# Side-chain changes in a minibinder against the Tn916 excisionase

A tryptophan sits in a loop of the excisionase from transposon Tn916 of *Streptococcus agalactiae* serotype V, beside a surface of mixed hydrophobic and charged side chains. This surface was the target site for a helical minibinder of 94 residues. All structures and binding effects described here were predicted by computation, and none was measured.

Target sequence: MKQTDIPIWERYTLTIEEASKYFRIGENKLRRLAEENKNANWLIMNGNRIQIKRKQFEKIIDTLDAI

Starting binder sequence: HLSPIEILRREKRRLVRKVRRYKRRVRKLKKKGKMKKIKKLAKRVLKKLNRRLDKAGKKALKKADKAGDKEQYQKASLLYSLMRINLEDAINSW

The predicted pose of the binder on its target:
């Protein structure tokens, strides 16, 4: 099994769908957050593809109170 | 002497209280079936509260930027975005 078989909790980057499952945040909310924060350190904007840096986003979310 | 995050957290508490107060008025209007008045109120309230949020958000980001604190800037930017999205969702659900 290769990179696509890595468990979500071990991946460096997540798609919107994967991040939605991992963080329990709606896909639409994640897309809106990404669009408003395109230059954020927790994002990789790869053409039409949005990738979320799992550990970076987790770290930021940990410092915030309720979403 | 508030950090960028504290500026936003303080405004979040104020916004939550204001939304709660308006929501009581919305509940009364819903019981009377006055949905057009609710829509008009929601548009007015969202515009007013977005102005307050934008003021606090810009202040927080400016402060983080002046300090050269990239981590605080990222945290404040995300919190600001979350507050706007949650405010819009809450009011538009009326």
């Amino acid at each position: 099994m290769k990179q696509t078989d890595i468990p979500i909790w071990e991946r460096y980057t997540l798609t919107i769908e994967e991040a939605s499952k991992y963080f329990r945040i709606g896909e639409n909310k994640l897309r809106r957050l990404a669009e408003e924060n395109k230059n954020a350190n927790w994002l990789i904007m790869n053409g039409n593809r949005i990738q979320i840096k799992r550990k970076q986003f987790e770290k930021i979310i940990d410092t915030l109170d309720a979403i | 002497h508030l950090s960028p995050i504290e500026i936003l957290r303080r405004e979040k508490r104020r916004l939550v209280r204001k939304v709660r107060r308006y929501k009581r008025r919305v509940r009364k209007l819903k019981k009377k079936g006055k949905m057009k008045k609710i829509k008009k109120l929601a548009k007015r309230v969202l515009k007013k509260l977005n102005r307050r949020l934008d003021k606090a958000g810009k202040k927080a980001l400016k402060k983080a930027d002046k300090a050269g604190d990239k981590e605080q800037y990222q945290k404040a930017s995300l919190l600001y975005s979350l507050m706007r999205i949650n405010l819009e969702d809450a009011i538009n659900s009326w």

The starting binder met the target mainly through helix 3. Its L78 lay against target L33, F57, I60 and L64, and its L82 against L33 and I67. Binder S81 hydrogen-bonded to target E36 and N37, while binder R84 paired with E36, and binder E88 and D89 with R32. Each variant was made from the running best and compared with it.

## K12->R and I85->V

With K12->R in helix 1 and I85->V in helix 3, the variant ranked about level with the start, which remained the running best. Binder K12 had only grazed target A66, whereas arginine formed a salt bridge with D65. The smaller valine stayed against target K29 and R32 and added a backbone hydrogen bond to R32, but left L33. Gains and losses may have cancelled.

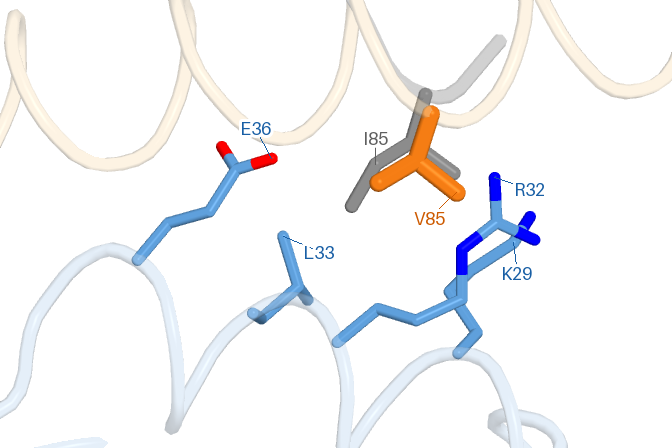
Binder I85->V is shown with the old side chain in gray, the new one in orange, and target K29, R32, L33 and E36 in blue. Each close-up shows one of several predicted models, with close polar atoms joined by dashes; the text goes by what most predictions agree on, which may be fewer bonds.

## R9->T and N86->V

Combining R9->T in helix 1 with N86->V in helix 3 made little difference to the ranking, and neither was kept. Binder R9 had hydrogen-bonded to the backbone of target T63, and N86 to target K29 and the I67 backbone. A valine side chain cannot make such bonds, but the variant could not be placed reliably, so its unchanged rank went unexplained.

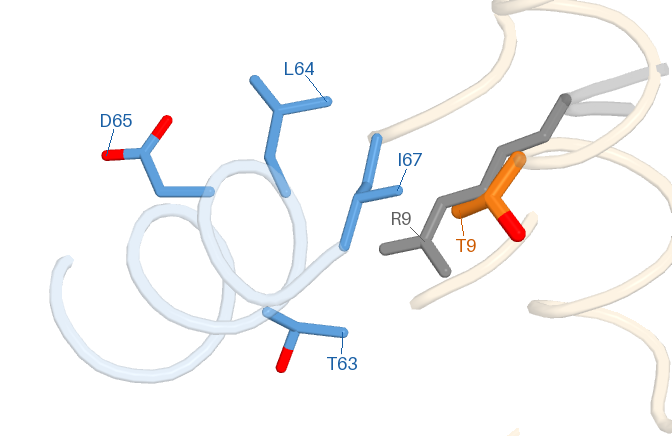
Binder R9->T is shown with target T63, L64, D65 and I67.

## S77->A and I85->V

The helix 3 changes S77->A and I85->V made the modelled interaction slightly stronger, and this variant became the running best. Alanine gave up the serine's hydrogen bond to target N37, while valine kept target K29 and R32 but lost L33. These contacts did not explain the gain. Alanine's preference for helices may have helped, although neither change was tested alone.

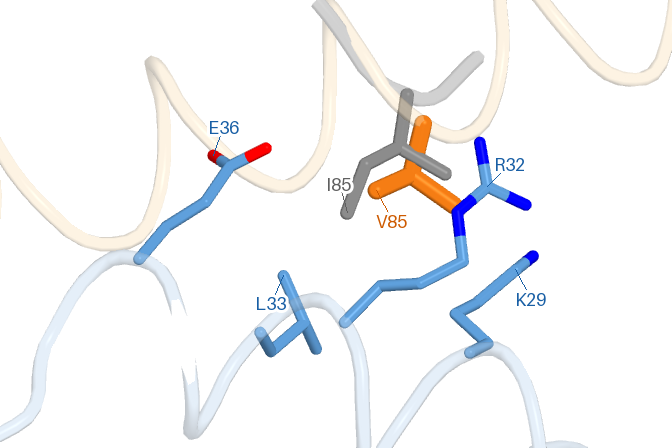
Binder I85->V appears beside target K29, R32, L33 and E36.

## Q74->M and N86->R

The variant carrying Q74->M and N86->R, both in helix 3, ranked worse and was dropped. Binder Q74 had rested on target A40 and N41 and hydrogen-bonded to the N41 backbone, a bond methionine cannot donate. Binder N86 had bonded to target K29, whose positive charge might repel an arginine. Without a dependable model of the new complex, both explanations remained tentative.

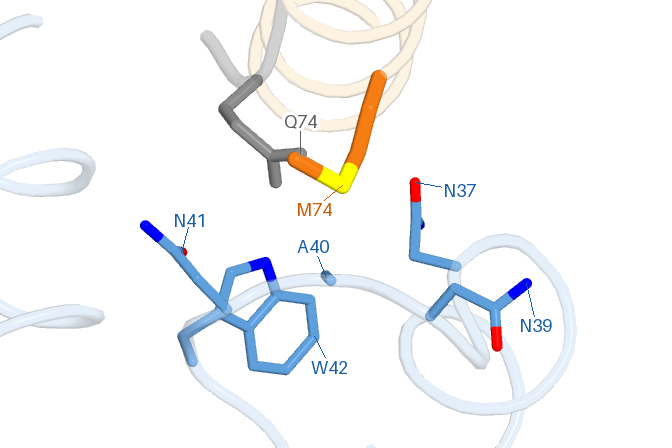
Binder Q74->M is drawn with target N37, N39, A40, N41 and W42.

## Q74->L and V85->K

Pairing Q74->L with V85->K in helix 3 made the modelled interaction far weaker, and the pair was discarded. Leucine lacked the amide that had bonded to target N41, and lysine put a positive charge where valine had touched target K29 and R32. Repulsion was a plausible contributor, though the new arrangement was uncertain.

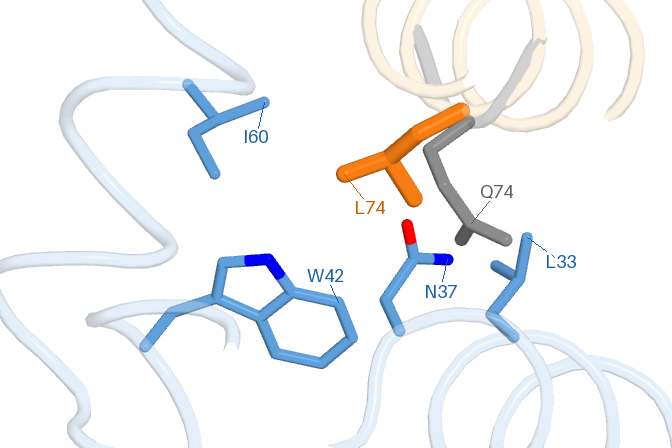
Binder Q74->L is shown with target L33, N37, W42 and I60, with the old binder laid onto the new pose.

## K12->N and K70->E

The ranking hardly moved with K12->N in helix 1 and K70->E in helix 3, so the running best stood. Asparagine lost the faint contact of binder K12 with target A66 and I67, and position 70 had no lasting target contact in either form. Elsewhere, the salt bridge from binder R9 to target D65 disappeared without evident cost.

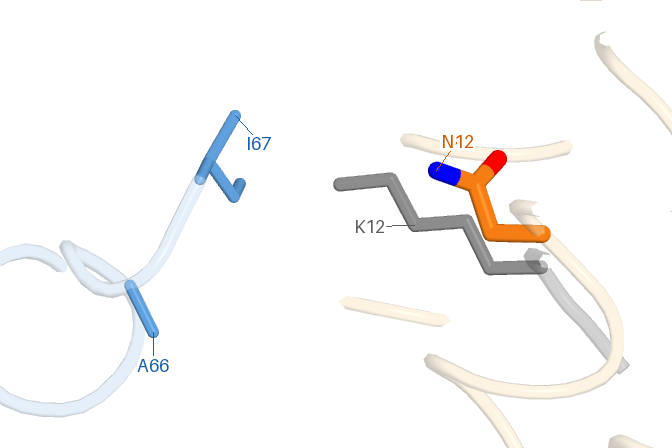
Binder K12->N appears with target A66 and I67.

## K48->R and L79->Y

Introducing K48->R in helix 2 and L79->Y in helix 3 left the modelled interaction essentially unchanged, and neither was retained. Binder position 48 stayed out of the interface. L79 had only brushed target L64, whereas tyrosine lay against it and hydrogen-bonded to D65. An exposed hydrogen bond competes with water, which may be why it brought no clear benefit.

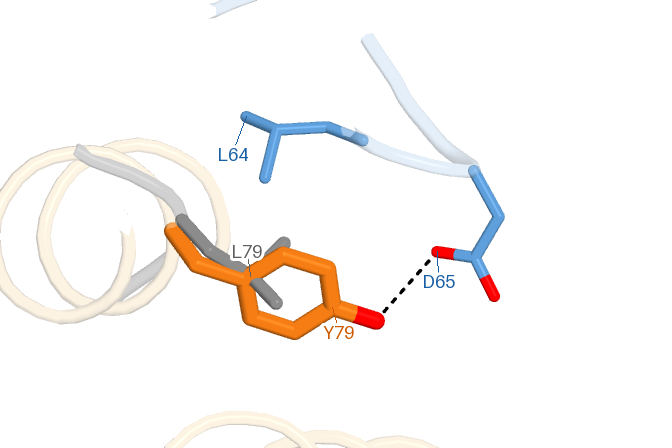
Binder L79->Y is shown beside target L64 and D65.

## K48->R and L79->F

When K48->R was combined with L79->F, the variant ranked about the same and was set aside. Binder R48 again made no lasting contact, and phenylalanine rested on target L64, while binder D89 lost its salt bridge to target R32. With or without a hydroxyl, a ring at position 79 seemed to offer little.

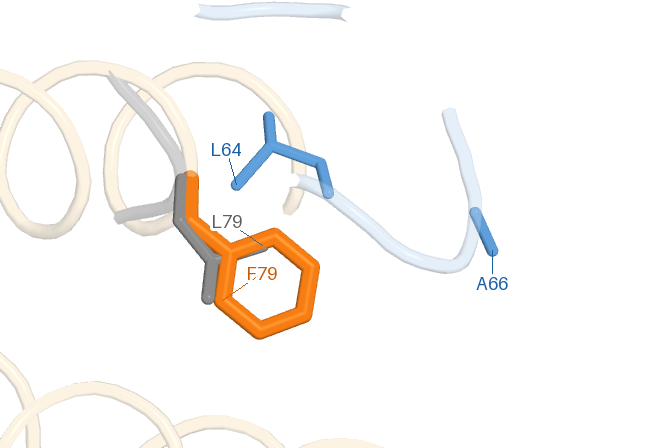
Binder L79->F is shown beside target L64 and A66.

## S81->T

The single change S81->T in helix 3 ranked worse and was not kept. Serine had fitted against target E36 and hydrogen-bonded to both E36 and N37. Threonine retains the hydroxyl, so its extra methyl group may have crowded the site or turned the hydroxyl away. The predicted placement was too uncertain to confirm this.

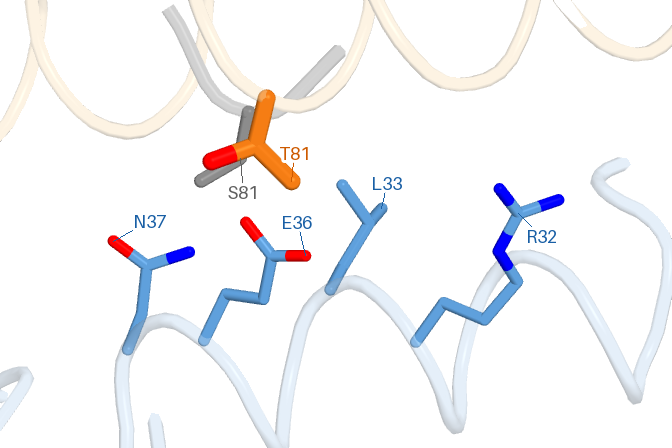
Binder S81->T is drawn with target R32, L33, E36 and N37.

## S81->Y and V85->D

With S81->Y and V85->D in helix 3, the modelled interaction became far weaker, and both were rejected. No reliable geometry emerged. Tyrosine was probably too bulky for the serine's place beside target E36 and N37. Aspartate might have complemented target K29 and R32, but it is costly to shield from water and suits helices poorly. Either change could have been responsible.

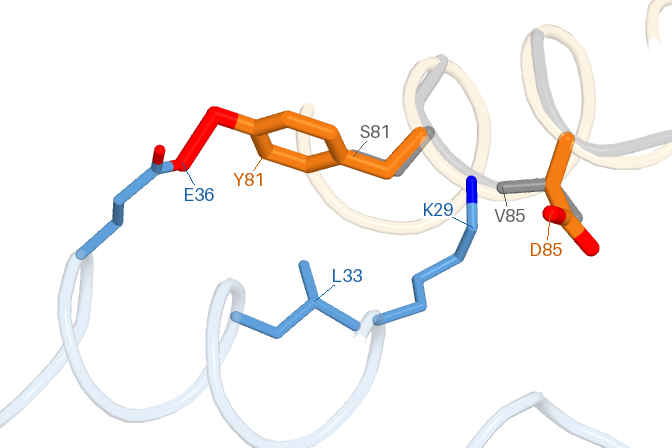
Binder S81->Y and V85->D are shown with target K29, L33 and E36, with the old binder superimposed on the new pose.

## A77->H

On its own, A77->H in helix 3 ranked level with the running best, and alanine stayed. Histidine leaned on target N37 and hydrogen-bonded to it, where alanine had scarcely reached it. Together with the earlier removal of serine, this suggested that a bond from binder position 77 was dispensable.

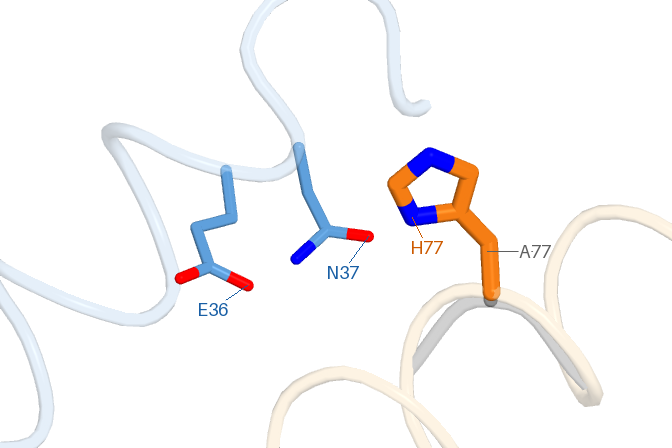
Binder A77->H appears beside target E36 and N37.

## R9->Q and V85->Y

The variant with R9->Q in helix 1 and V85->Y in helix 3 ranked far worse and was discarded. Glutamine removed the charge that paired with target D65 in the running best, and tyrosine added bulk where valine had met target K29 and R32. The new contacts could not be assigned with confidence. An earlier variant had tolerated losing binder R9, which cast suspicion on the tyrosine without isolating it.

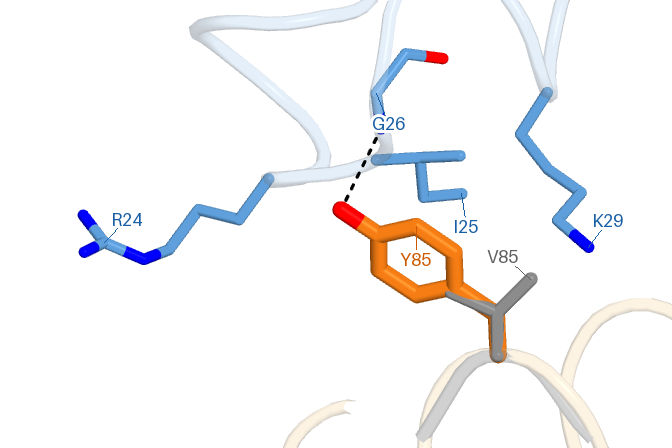
Binder V85->Y is shown with target R24, I25, G26 and K29, with the old binder overlaid on the new pose.

## L78->Y and L82->V

Together, L78->Y and L82->V in helix 3 strengthened the modelled interaction and gave a new running best. Binder L78 had touched target L33, W42, F57 and I60, and tyrosine kept these while extending to I61 and L64. Valine retained target L33 and I67 and added A66, and binder K12 gained a salt bridge to target D65. The ring may have filled the hydrophobic patch more completely, but this variant alone could not separate the changes.

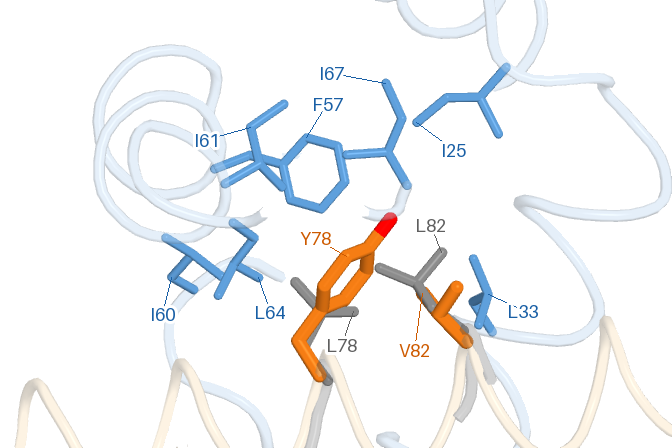
Binder L78->Y and L82->V are drawn with target I25, L33, F57, I60, I61, L64 and I67.

## V82->L

The reversal V82->L ranked better and was carried forward. Leucine touched the same target residues as valine, L33, A66 and I67, so its advantage may have come from a closer fit or its greater helix propensity. The new running best differed from the S77->A, I85->V variant only by L78->Y, which isolated the tyrosine as a favorable change.

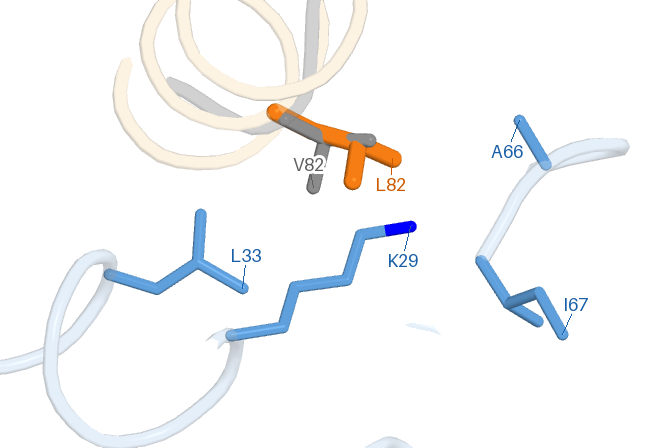
Binder V82->L is shown with target K29, L33, A66 and I67.

## K75->I

Making K75->I in helix 3 had no appreciable effect on the ranking, and lysine was retained. Lysine had lain against target I60 and hydrogen-bonded to T63, whereas isoleucine made nonpolar contact with I60, T63 and L64. Binder E71 gained a salt bridge to target K59 as binder R9 lost its bridge to D65, in what appeared to be an even exchange.

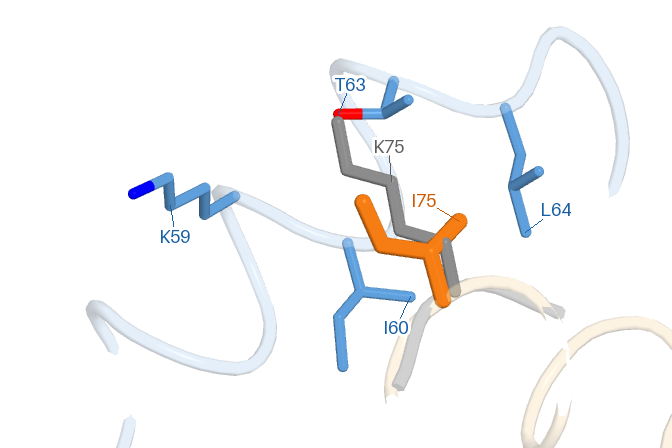
Binder K75->I appears with target K59, I60, T63 and L64.

## Y78->L and Y80->F

After Y78->L and Y80->F in helix 3, the modelled interaction was far weaker, and the running best stood. Leucine kept target L33, W42, F57 and I60 but lost I61 and L64, and binder K75 lost contact with target I60 and T63. Binder position 80 did not engage the target in either form. Given the earlier gain from Y78, its removal was the likelier cause, although Y80->F may have contributed.

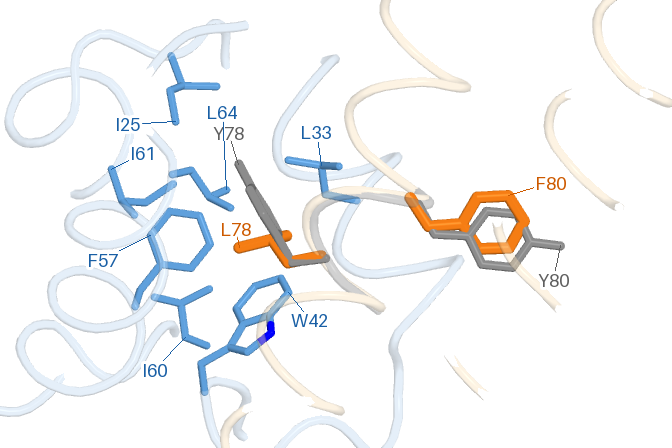
Binder Y78->L and Y80->F are shown with target I25, L33, W42, F57, I60, I61 and L64.

## A77->Q

The change A77->Q in helix 3 ranked worse and was dropped. Alanine had grazed target N37, and glutamine only skimmed N37 and N39, while contact with target L64 shifted from binder I5 to L79. The contacts gave no clear explanation, and size alone seemed insufficient because histidine had been tolerated here.

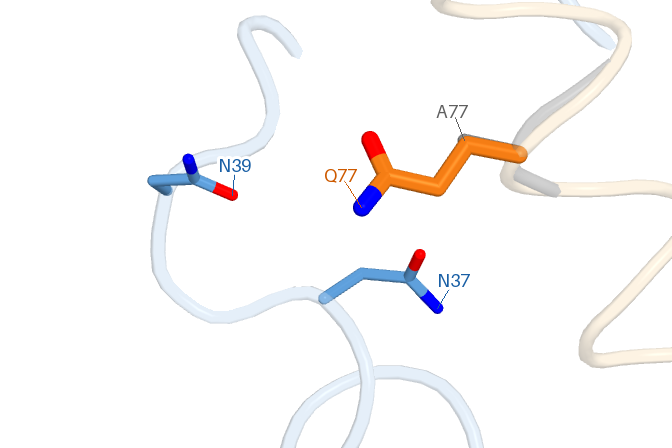
Binder A77->Q is drawn beside target N37 and N39.

## The design with S77->A, L78->Y and I85->V

The best design overall was the one produced by V82->L, and it differed from the start by S77->A, L78->Y and I85->V. It ranked far better than the starting binder, and its interface was predicted with moderate confidence.

Final binder sequence: HLSPIEILRREKRRLVRKVRRYKRRVRKLKKKGKMKKIKKLAKRVLKKLNRRLDKAGKKALKKADKAGDKEQYQKAAYLYSLMRVNLEDAINSW

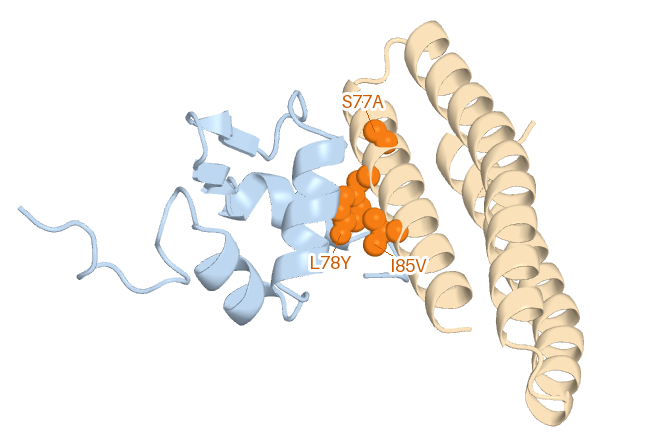
The whole final complex is shown with the target in pale blue, the binder in pale orange, and the side chains that differ from the start as orange spheres.

The predictions favored a binder whose helix 3 filled the target's hydrophobic patch. The clearest preference was for tyrosine over leucine at binder position 78, spanning target L33, W42, F57, I60, I61 and L64. Beside it, position 82 did better with leucine than valine against target L33, A66 and I67. Position 81 favored a small serine bonded to target E36 and N37, and position 85 suited a compact nonpolar residue, valine or isoleucine, against target K29 and R32.

Polar contacts surrounded this core, although their individual worth was mostly untested. Binder Q74, K75 and N86 hydrogen-bonded to target N41, T63 and K29, respectively. Salt bridges joined binder R9 to target D65, binder R84 to target E36, and binder E88 and D89 to target R32.

The predictions argued against enlarging binder S81 or placing glutamine at position 77. On the weaker evidence of paired changes, they also disfavored charged or aromatic residues at 85, nonpolar replacements for Q74, and arginine at 86. Extra contacts from positions 75, 77 and 79 brought no clear gain, so the predictions favored a close fit in the hydrophobic center over additions around its rim.